Side-chain preferences of a minibinder against L-rhamnose mutarotase

A surface rich in alanine and glycine gives a binder few side chains to grip. The site considered here, on L-rhamnose mutarotase from Actinomycetes, presents methyl groups and exposed backbone along its helices, next to a loop that carries several acidic residues. A binder has to cover these small groups while making up for the water it displaces from the polar ones.

The target sequence is: MSGGAGPGEQVCHLYRLRPGAEAEYERRHARVWPELSALLDEAGIYDYHIYRRDLLLICVLRTRWGHAHAGAVTGSSDVQARWTASLAGLFAEIADADGEPLWAYPVFHHPGHPPP

The starting minibinder, 94 residues long, is: SLAEEIIEINRRAMASFGVESLDLTEEEQEAVRKEAARELERAFERRGFERSKFEVSVNFFQINPDRAFLKVYVFVGETTVKRNYNVNDLLENR

In silico complex, binder last:
Amino acid sequence: MSGGAGPGEQVCHLYRLRPGAEAEYERRHARVWPELSALLDEAGIYDYHIYRRDLLLICVLRTRWGHAHAGAVTGSSDVQARWTASLAGLFAEIADADGEPLWAYPVFHHPGHPPP
Amino acid sequence: SLAEEIIEINRRAMASFGVESLDLTEEEQEAVRKEAARELERAFERRGFERSKFEVSVNFFQINPDRAFLKVYVFVGETTVKRNYNVNDLLENR
């Protein structure tokens, strides 16, 4: 599991906030910029959830065309750059030593019988 | 394999690619990522790839004042290769 996740495959990565950034982070995500939402759609990102426990952010998402494609699209976007810059002061950690997201790897999956 | 060939082409092109500083403006970062993409595109063309058959994308990812990466994506058909290049290593080429 990593930036090589293919279409429809779920990925999970983590961020860590600086102490005291919690409320501002939540305020910023209560209503993201409309152009950011449009960018996420353009990138093929869907079922995107961000959970917070204390300073830990848990980001779970799927991509329509693969994670590498989504990263190339968002990473070349001025909208993404402005959004990221506006939040940069809130984070203590956003990547590992190699510049990769802090991946959480799957341990278990029970598909079950989801409702229609 | 095709993925191994792409990785080799990327490695050789980036080995001589230089970045002047970690303290670049957004506009300067944009110029760097575009120049890296152009160098990579030329490298693929020299190896016989048709321009219409591949795509190169380069992002400048600044983590903090001391750490940045050029994140390189190459797409050839269904093959995707992603490699990160630490900007600190590229300062030595300038």

All structures and outcomes here are computed rather than measured, with each swap assessed from a model of the complex. Every trial alters the binder and is compared with the template, meaning the best design up to that point.

Trial 1 swaps S to F at position 57, in the binder's first strand, and predicted binding is weaker. S57 only grazes the target's A72, and the F57 variant cannot be placed on the target with confidence. The much larger side chain may be hard to accommodate in this design, but there are no reliable contacts to confirm that. The starting design remains the template.

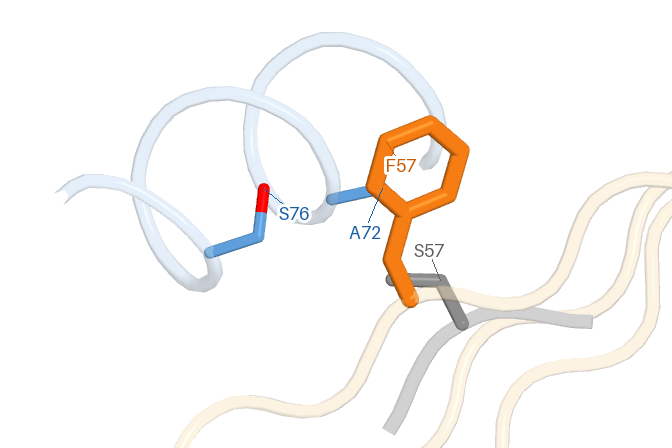
S to F at position 57, with the old side chain in gray, the new one in orange and target residues A72 and S76 in blue. Throughout, dashed lines are the polar contacts of just the one model drawn; the text follows the consensus of the predictions, so the two can differ.

Trial 2, N to E at position 59 on the same strand, leaves predicted binding about the same. N59 forms a hydrogen bond to the backbone of the target's G71 and rests against G75. Glutamate keeps the G75 contact but loses the bond, as expected of a carboxylate with no hydrogen to donate. The bond therefore seems dispensable, though the swap is not kept.

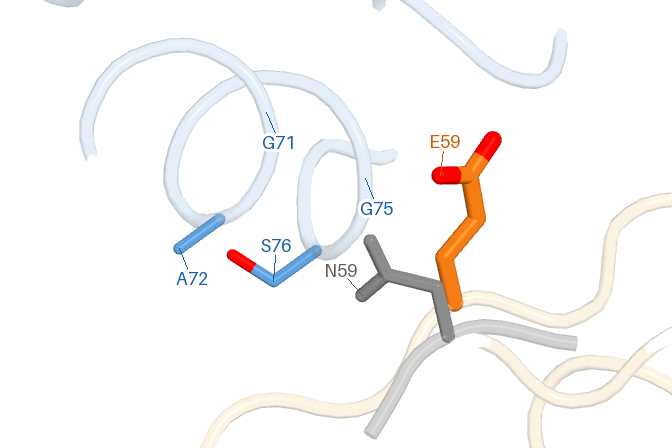
N to E at position 59, shown with target residues G71, A72, G75 and S76.

With I to V at position 63 in trial 3, the modelled interaction gets stronger. At this first-strand position, isoleucine lies against A95 in the target's loop, whereas valine meets the neighbouring I94. Both side chains are β-branched and suit a strand, so the gain may come from the shorter one fitting more easily against the loop. V63 enters the template.

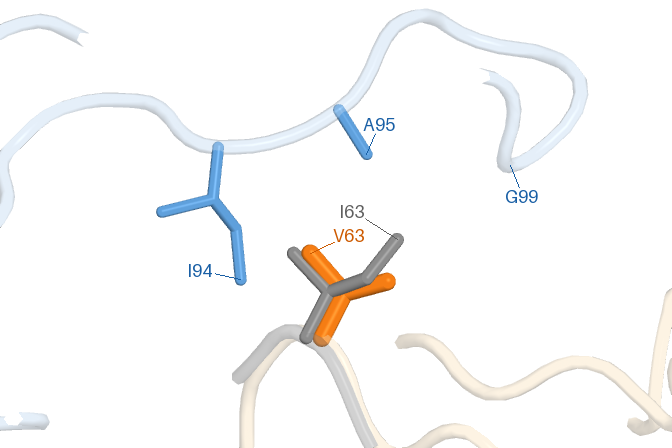
I to V at position 63, beside target residues I94, A95 and G99.

Trial 4 repeats S to F at position 57, now alongside V63, and the modelled interaction gets weaker. The ring sits against the target's A72, which serine hardly reaches, and the binder's R33 gains contact with target S76. However, the binder's N59 loses its bond to G71, V63 leaves I94, and E30 comes near the like charge of target D78. The ring appears to find room at the expense of the surrounding interface, and S57 stays.

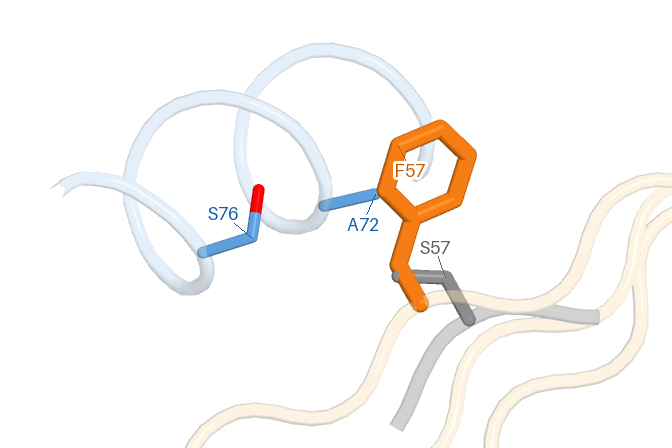
S to F at position 57 in the V63 design, with target residues A72 and S76.

Trial 5 returns to N to E at position 59, and on this template predicted binding is stronger. Glutamate again gives up the bond to the target's G71 and keeps its contact with G75. Elsewhere, the binder's R33 now lies against target S76 and hydrogen bonds to its backbone, while the binder's S57 bonds to the backbone of A72. These additions suggest a better seating on the target helix. Since the same swap is neutral in trial 2, its benefit seems to depend on V63. E59 is carried forward.

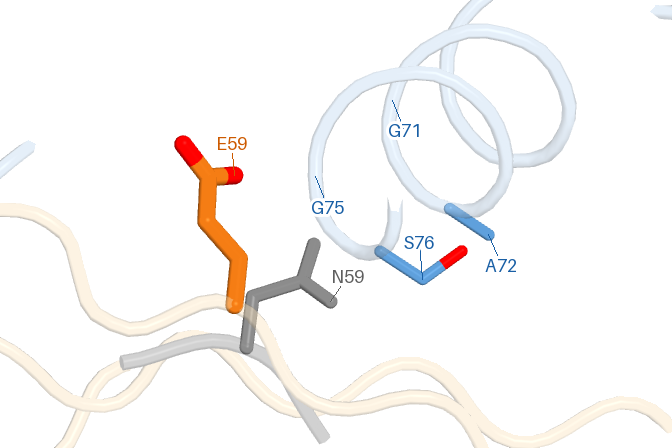
N to E at position 59 in the V63 design, with target residues G71, A72, G75 and S76.

In trial 6, T to Y at position 80, in the third strand, makes predicted binding weaker. Threonine is at the edge of contact with the target's A68, and tyrosine lies more fully against it. The added contact does not explain the loss. The template keeps T80.

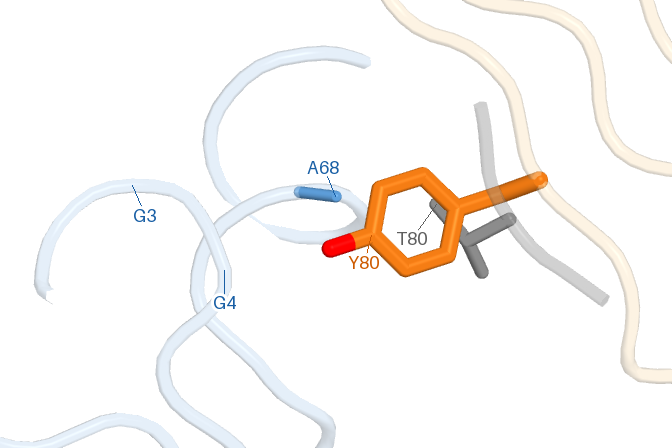
T to Y at position 80, near target residues G3, G4 and A68.

Trial 7 swaps F to Y at position 69, in the second strand, and the modelled interaction gets weaker. Both rings cover D98 and G99 of the target's loop, and tyrosine adds a hydrogen bond to the backbone of A97. One reading is that this bond does not repay the cost of taking the hydroxyl out of water and fitting it against the loop. F69 is retained.

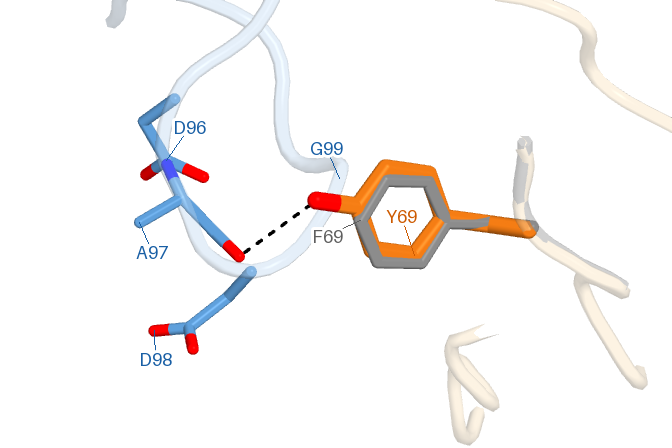
F to Y at position 69, with target residues D96, A97, D98 and G99.

After F to R at position 69 in trial 8, predicted binding is much weaker. Phenylalanine lies over the target's D98 and G99, but the arginine variant has no dependable bound arrangement. A positive charge might seem suited to an acidic loop, yet the result suggests that this spot favors a flat, nonpolar face over the backbone that glycine leaves exposed. The swap is dropped.

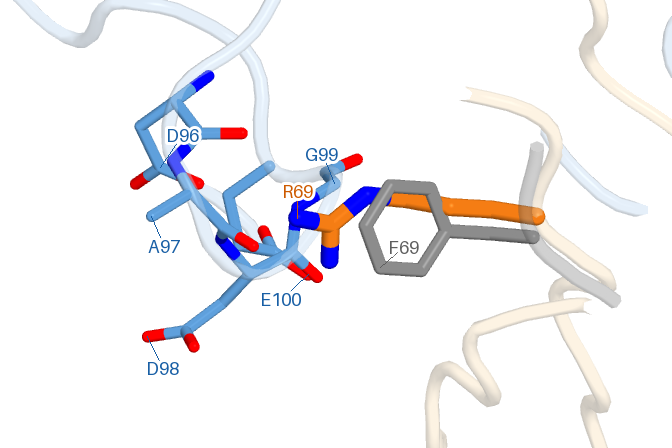
F to R at position 69, with the variant laid onto the template's pose beside target residues D96 to E100.

Trial 9 makes the swap F to G at position 61, and the modelled interaction gets far weaker. F61 reaches from the first strand to the target's I94 and A95, and with glycine the binder's placement becomes uncertain. Glycine removes the entire hydrophobic side chain and also tends to loosen a strand, either of which could account for the loss. The template is unchanged.

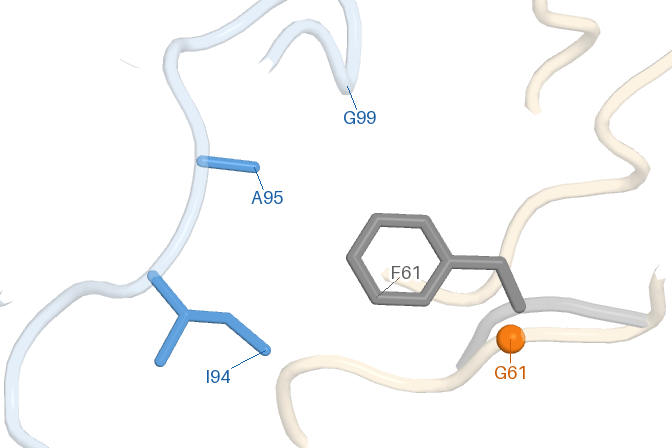
F to G at position 61, shown with target residues I94, A95 and G99.

For R to M at position 67, in trial 10, predicted binding is weaker. From the second strand, arginine donates a hydrogen bond to the backbone of the target's D96, while methionine merely brushes D96 and A97. Methionine is also long and flexible, so the loss probably reflects the missing donor group, and perhaps the missing positive charge beside an acidic loop. R67 stays.

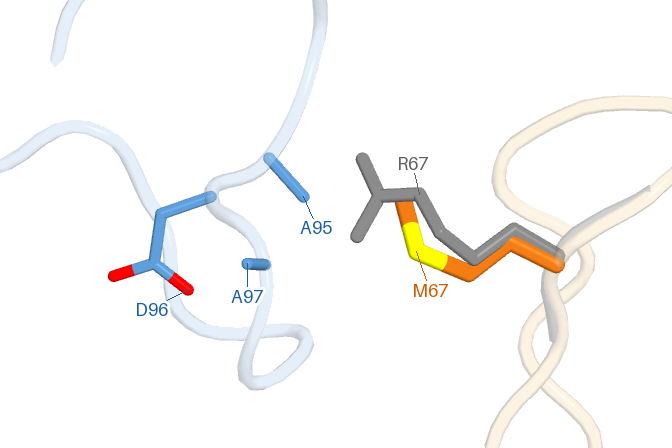
R to M at position 67, beside target residues A95, D96 and A97.

Trial 11 applies S to F at position 57 to the template carrying E59 and V63, and the modelled interaction gets stronger. Serine's hydrogen bond to the backbone of the target's A72 is lost, but the ring keeps contact with that alanine, without the losses elsewhere seen in trial 4. The templates in these two trials differ only at position 59, so E59 plausibly allows a seating in which the ring can cover A72 without disturbing its neighbours. F57 joins the template.

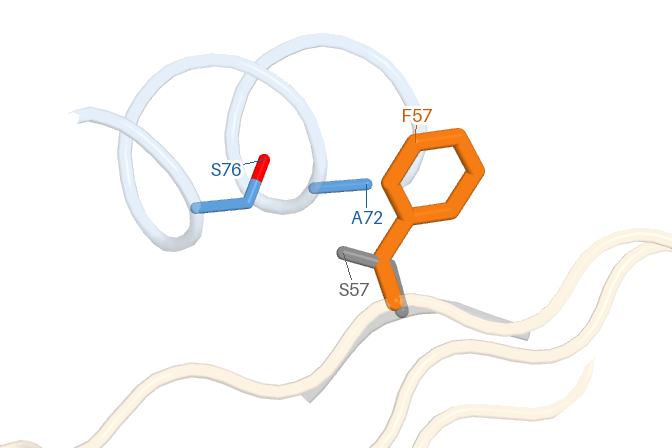
S to F at position 57 in the design carrying E59 and V63, with target residues A72 and S76.

In trial 12, Y to M at position 73 leaves predicted binding much weaker. Y73, in the second strand, spreads across A68, G71 and A72 of the target helix, and the methionine variant yields no trustworthy model of the complex. Such small target residues form a shallow patch, which a broad, rigid ring probably covers better than a narrow, flexible chain. Y73 is kept.

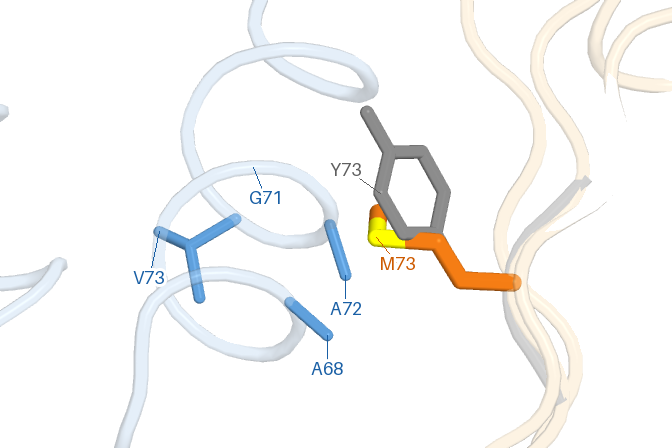
Y to M at position 73, with the variant laid onto the template's pose beside target residues A68, G71, A72 and V73.

Trial 13 swaps F to L at position 69, and the modelled interaction gets much weaker. With leucine in place of the ring that covers the target's D98 and G99, the binder can no longer be positioned reliably. Leucine is nonpolar, so hydrophobicity alone seems insufficient. Taken with tyrosine and arginine, it points to a preference for a flat ring with no polar substituent, and F69 remains.

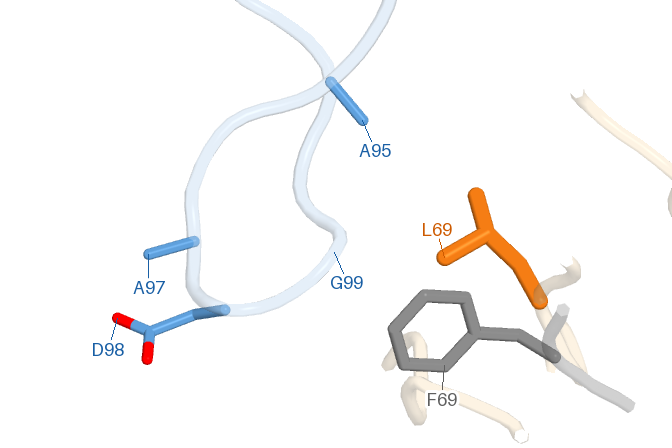
F to L at position 69, with target residues A95, A97, D98 and G99.

With F to M at position 57 in trial 14, predicted binding is weaker. Both side chains rest on the target's A72, so the contacts do not distinguish them. Methionine may lose more conformational freedom on binding than the ring does. The template keeps F57.

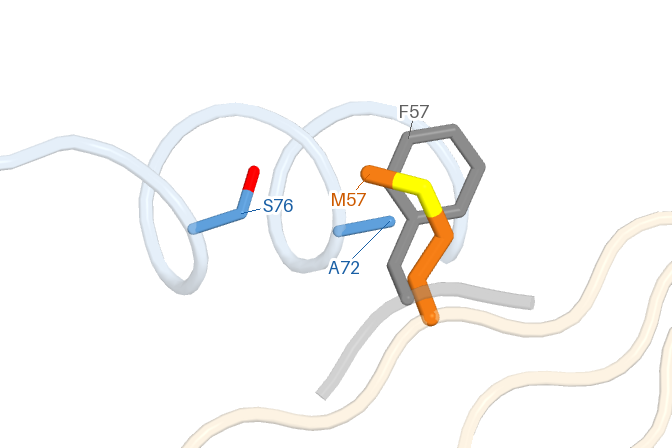
F to M at position 57, near target residues A72 and S76.

Trial 15, F to P at position 61, makes the modelled interaction far weaker. The ring that meets the target's I94 and A95 is gone, and the variant's bound position is unresolved. Proline lacks a backbone NH and fits poorly within a strand. As with glycine, lost contact cannot be separated from possible damage to the sheet, and F61 stays.

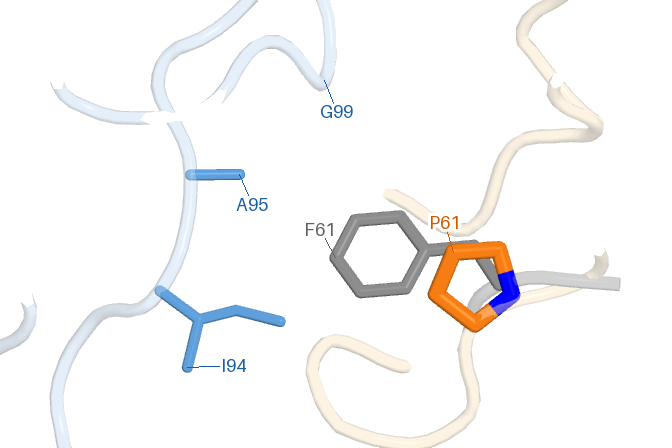
F to P at position 61, beside target residues I94, A95 and G99.

Trial 16 swaps E to L at position 26, in the binder's second helix, and predicted binding is stronger. Glutamate touches the target's A85, while leucine lies against both A85 and R82. Although an acid might seem the natural partner for arginine, E26 forms no salt bridge with it in the model. Leucine probably suits the alanine methyl group and the hydrocarbon stem of the arginine better. L26 is adopted.

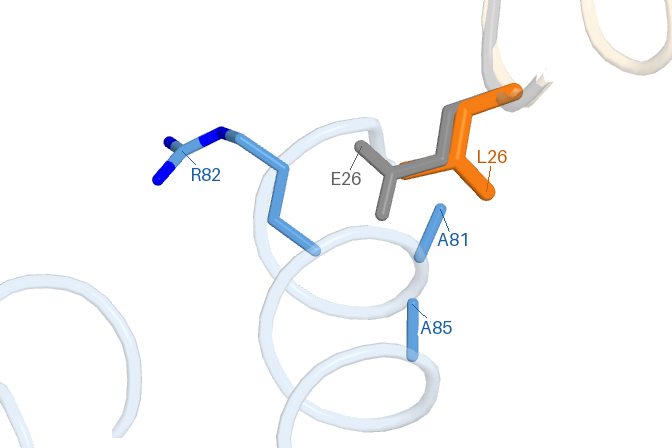
E to L at position 26, with target residues A81, R82 and A85.

The best design overall combines E to L at position 26, S to F at position 57, N to E at position 59 and I to V at position 63. Its predicted binding is much stronger than that of the start, and its interface is modelled with confidence.

Its sequence is: SLAEEIIEINRRAMASFGVESLDLTLEEQEAVRKEAARELERAFERRGFERSKFEVFVEFFQVNPDRAFLKVYVFVGETTVKRNYNVNDLLENR

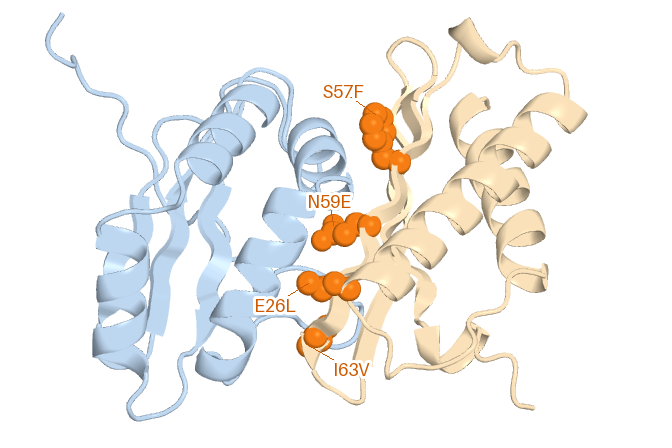
The whole final complex, with the target in pale blue, the binder in pale orange and the side chains that differ from the start as orange spheres.

Against this target, the predictions favor a sheet that lays aromatic rings over small residues and exposed backbone. The binder's F61 covers target I94, A95 and G99, its F69 covers D98 and G99, and its Y73 covers A68, G71 and A72. The largest predicted losses all come from swaps at these positions. Around them, the models prefer leucine at binder position 26 and the compact valine at 63. Glutamate at 59 is favored once V63 is present, and phenylalanine at 57 once E59 is there too, so these three are best treated as a set.

On the polar side, the predictions favor arginine at binder position 67, which in the final model bonds to the backbone of target A97. The binder's R33 and K82 form salt bridges with target D78 and E100 respectively, its K71 and N84 hydrogen bond to the loop, and its F75 adds another ring on the helix. None of those five is tested by a swap, nor is the binder's E30, which remains near the like charge of D78. The changes to avoid are glycine or proline at 61, tyrosine, leucine or arginine at 69, methionine in place of F57, R67 or Y73, and tyrosine at 80. An added contact or hydrogen bond is not enough by itself, and the predictions appear to favor side chains whose shape fits the target without unsettling the rest of the interface.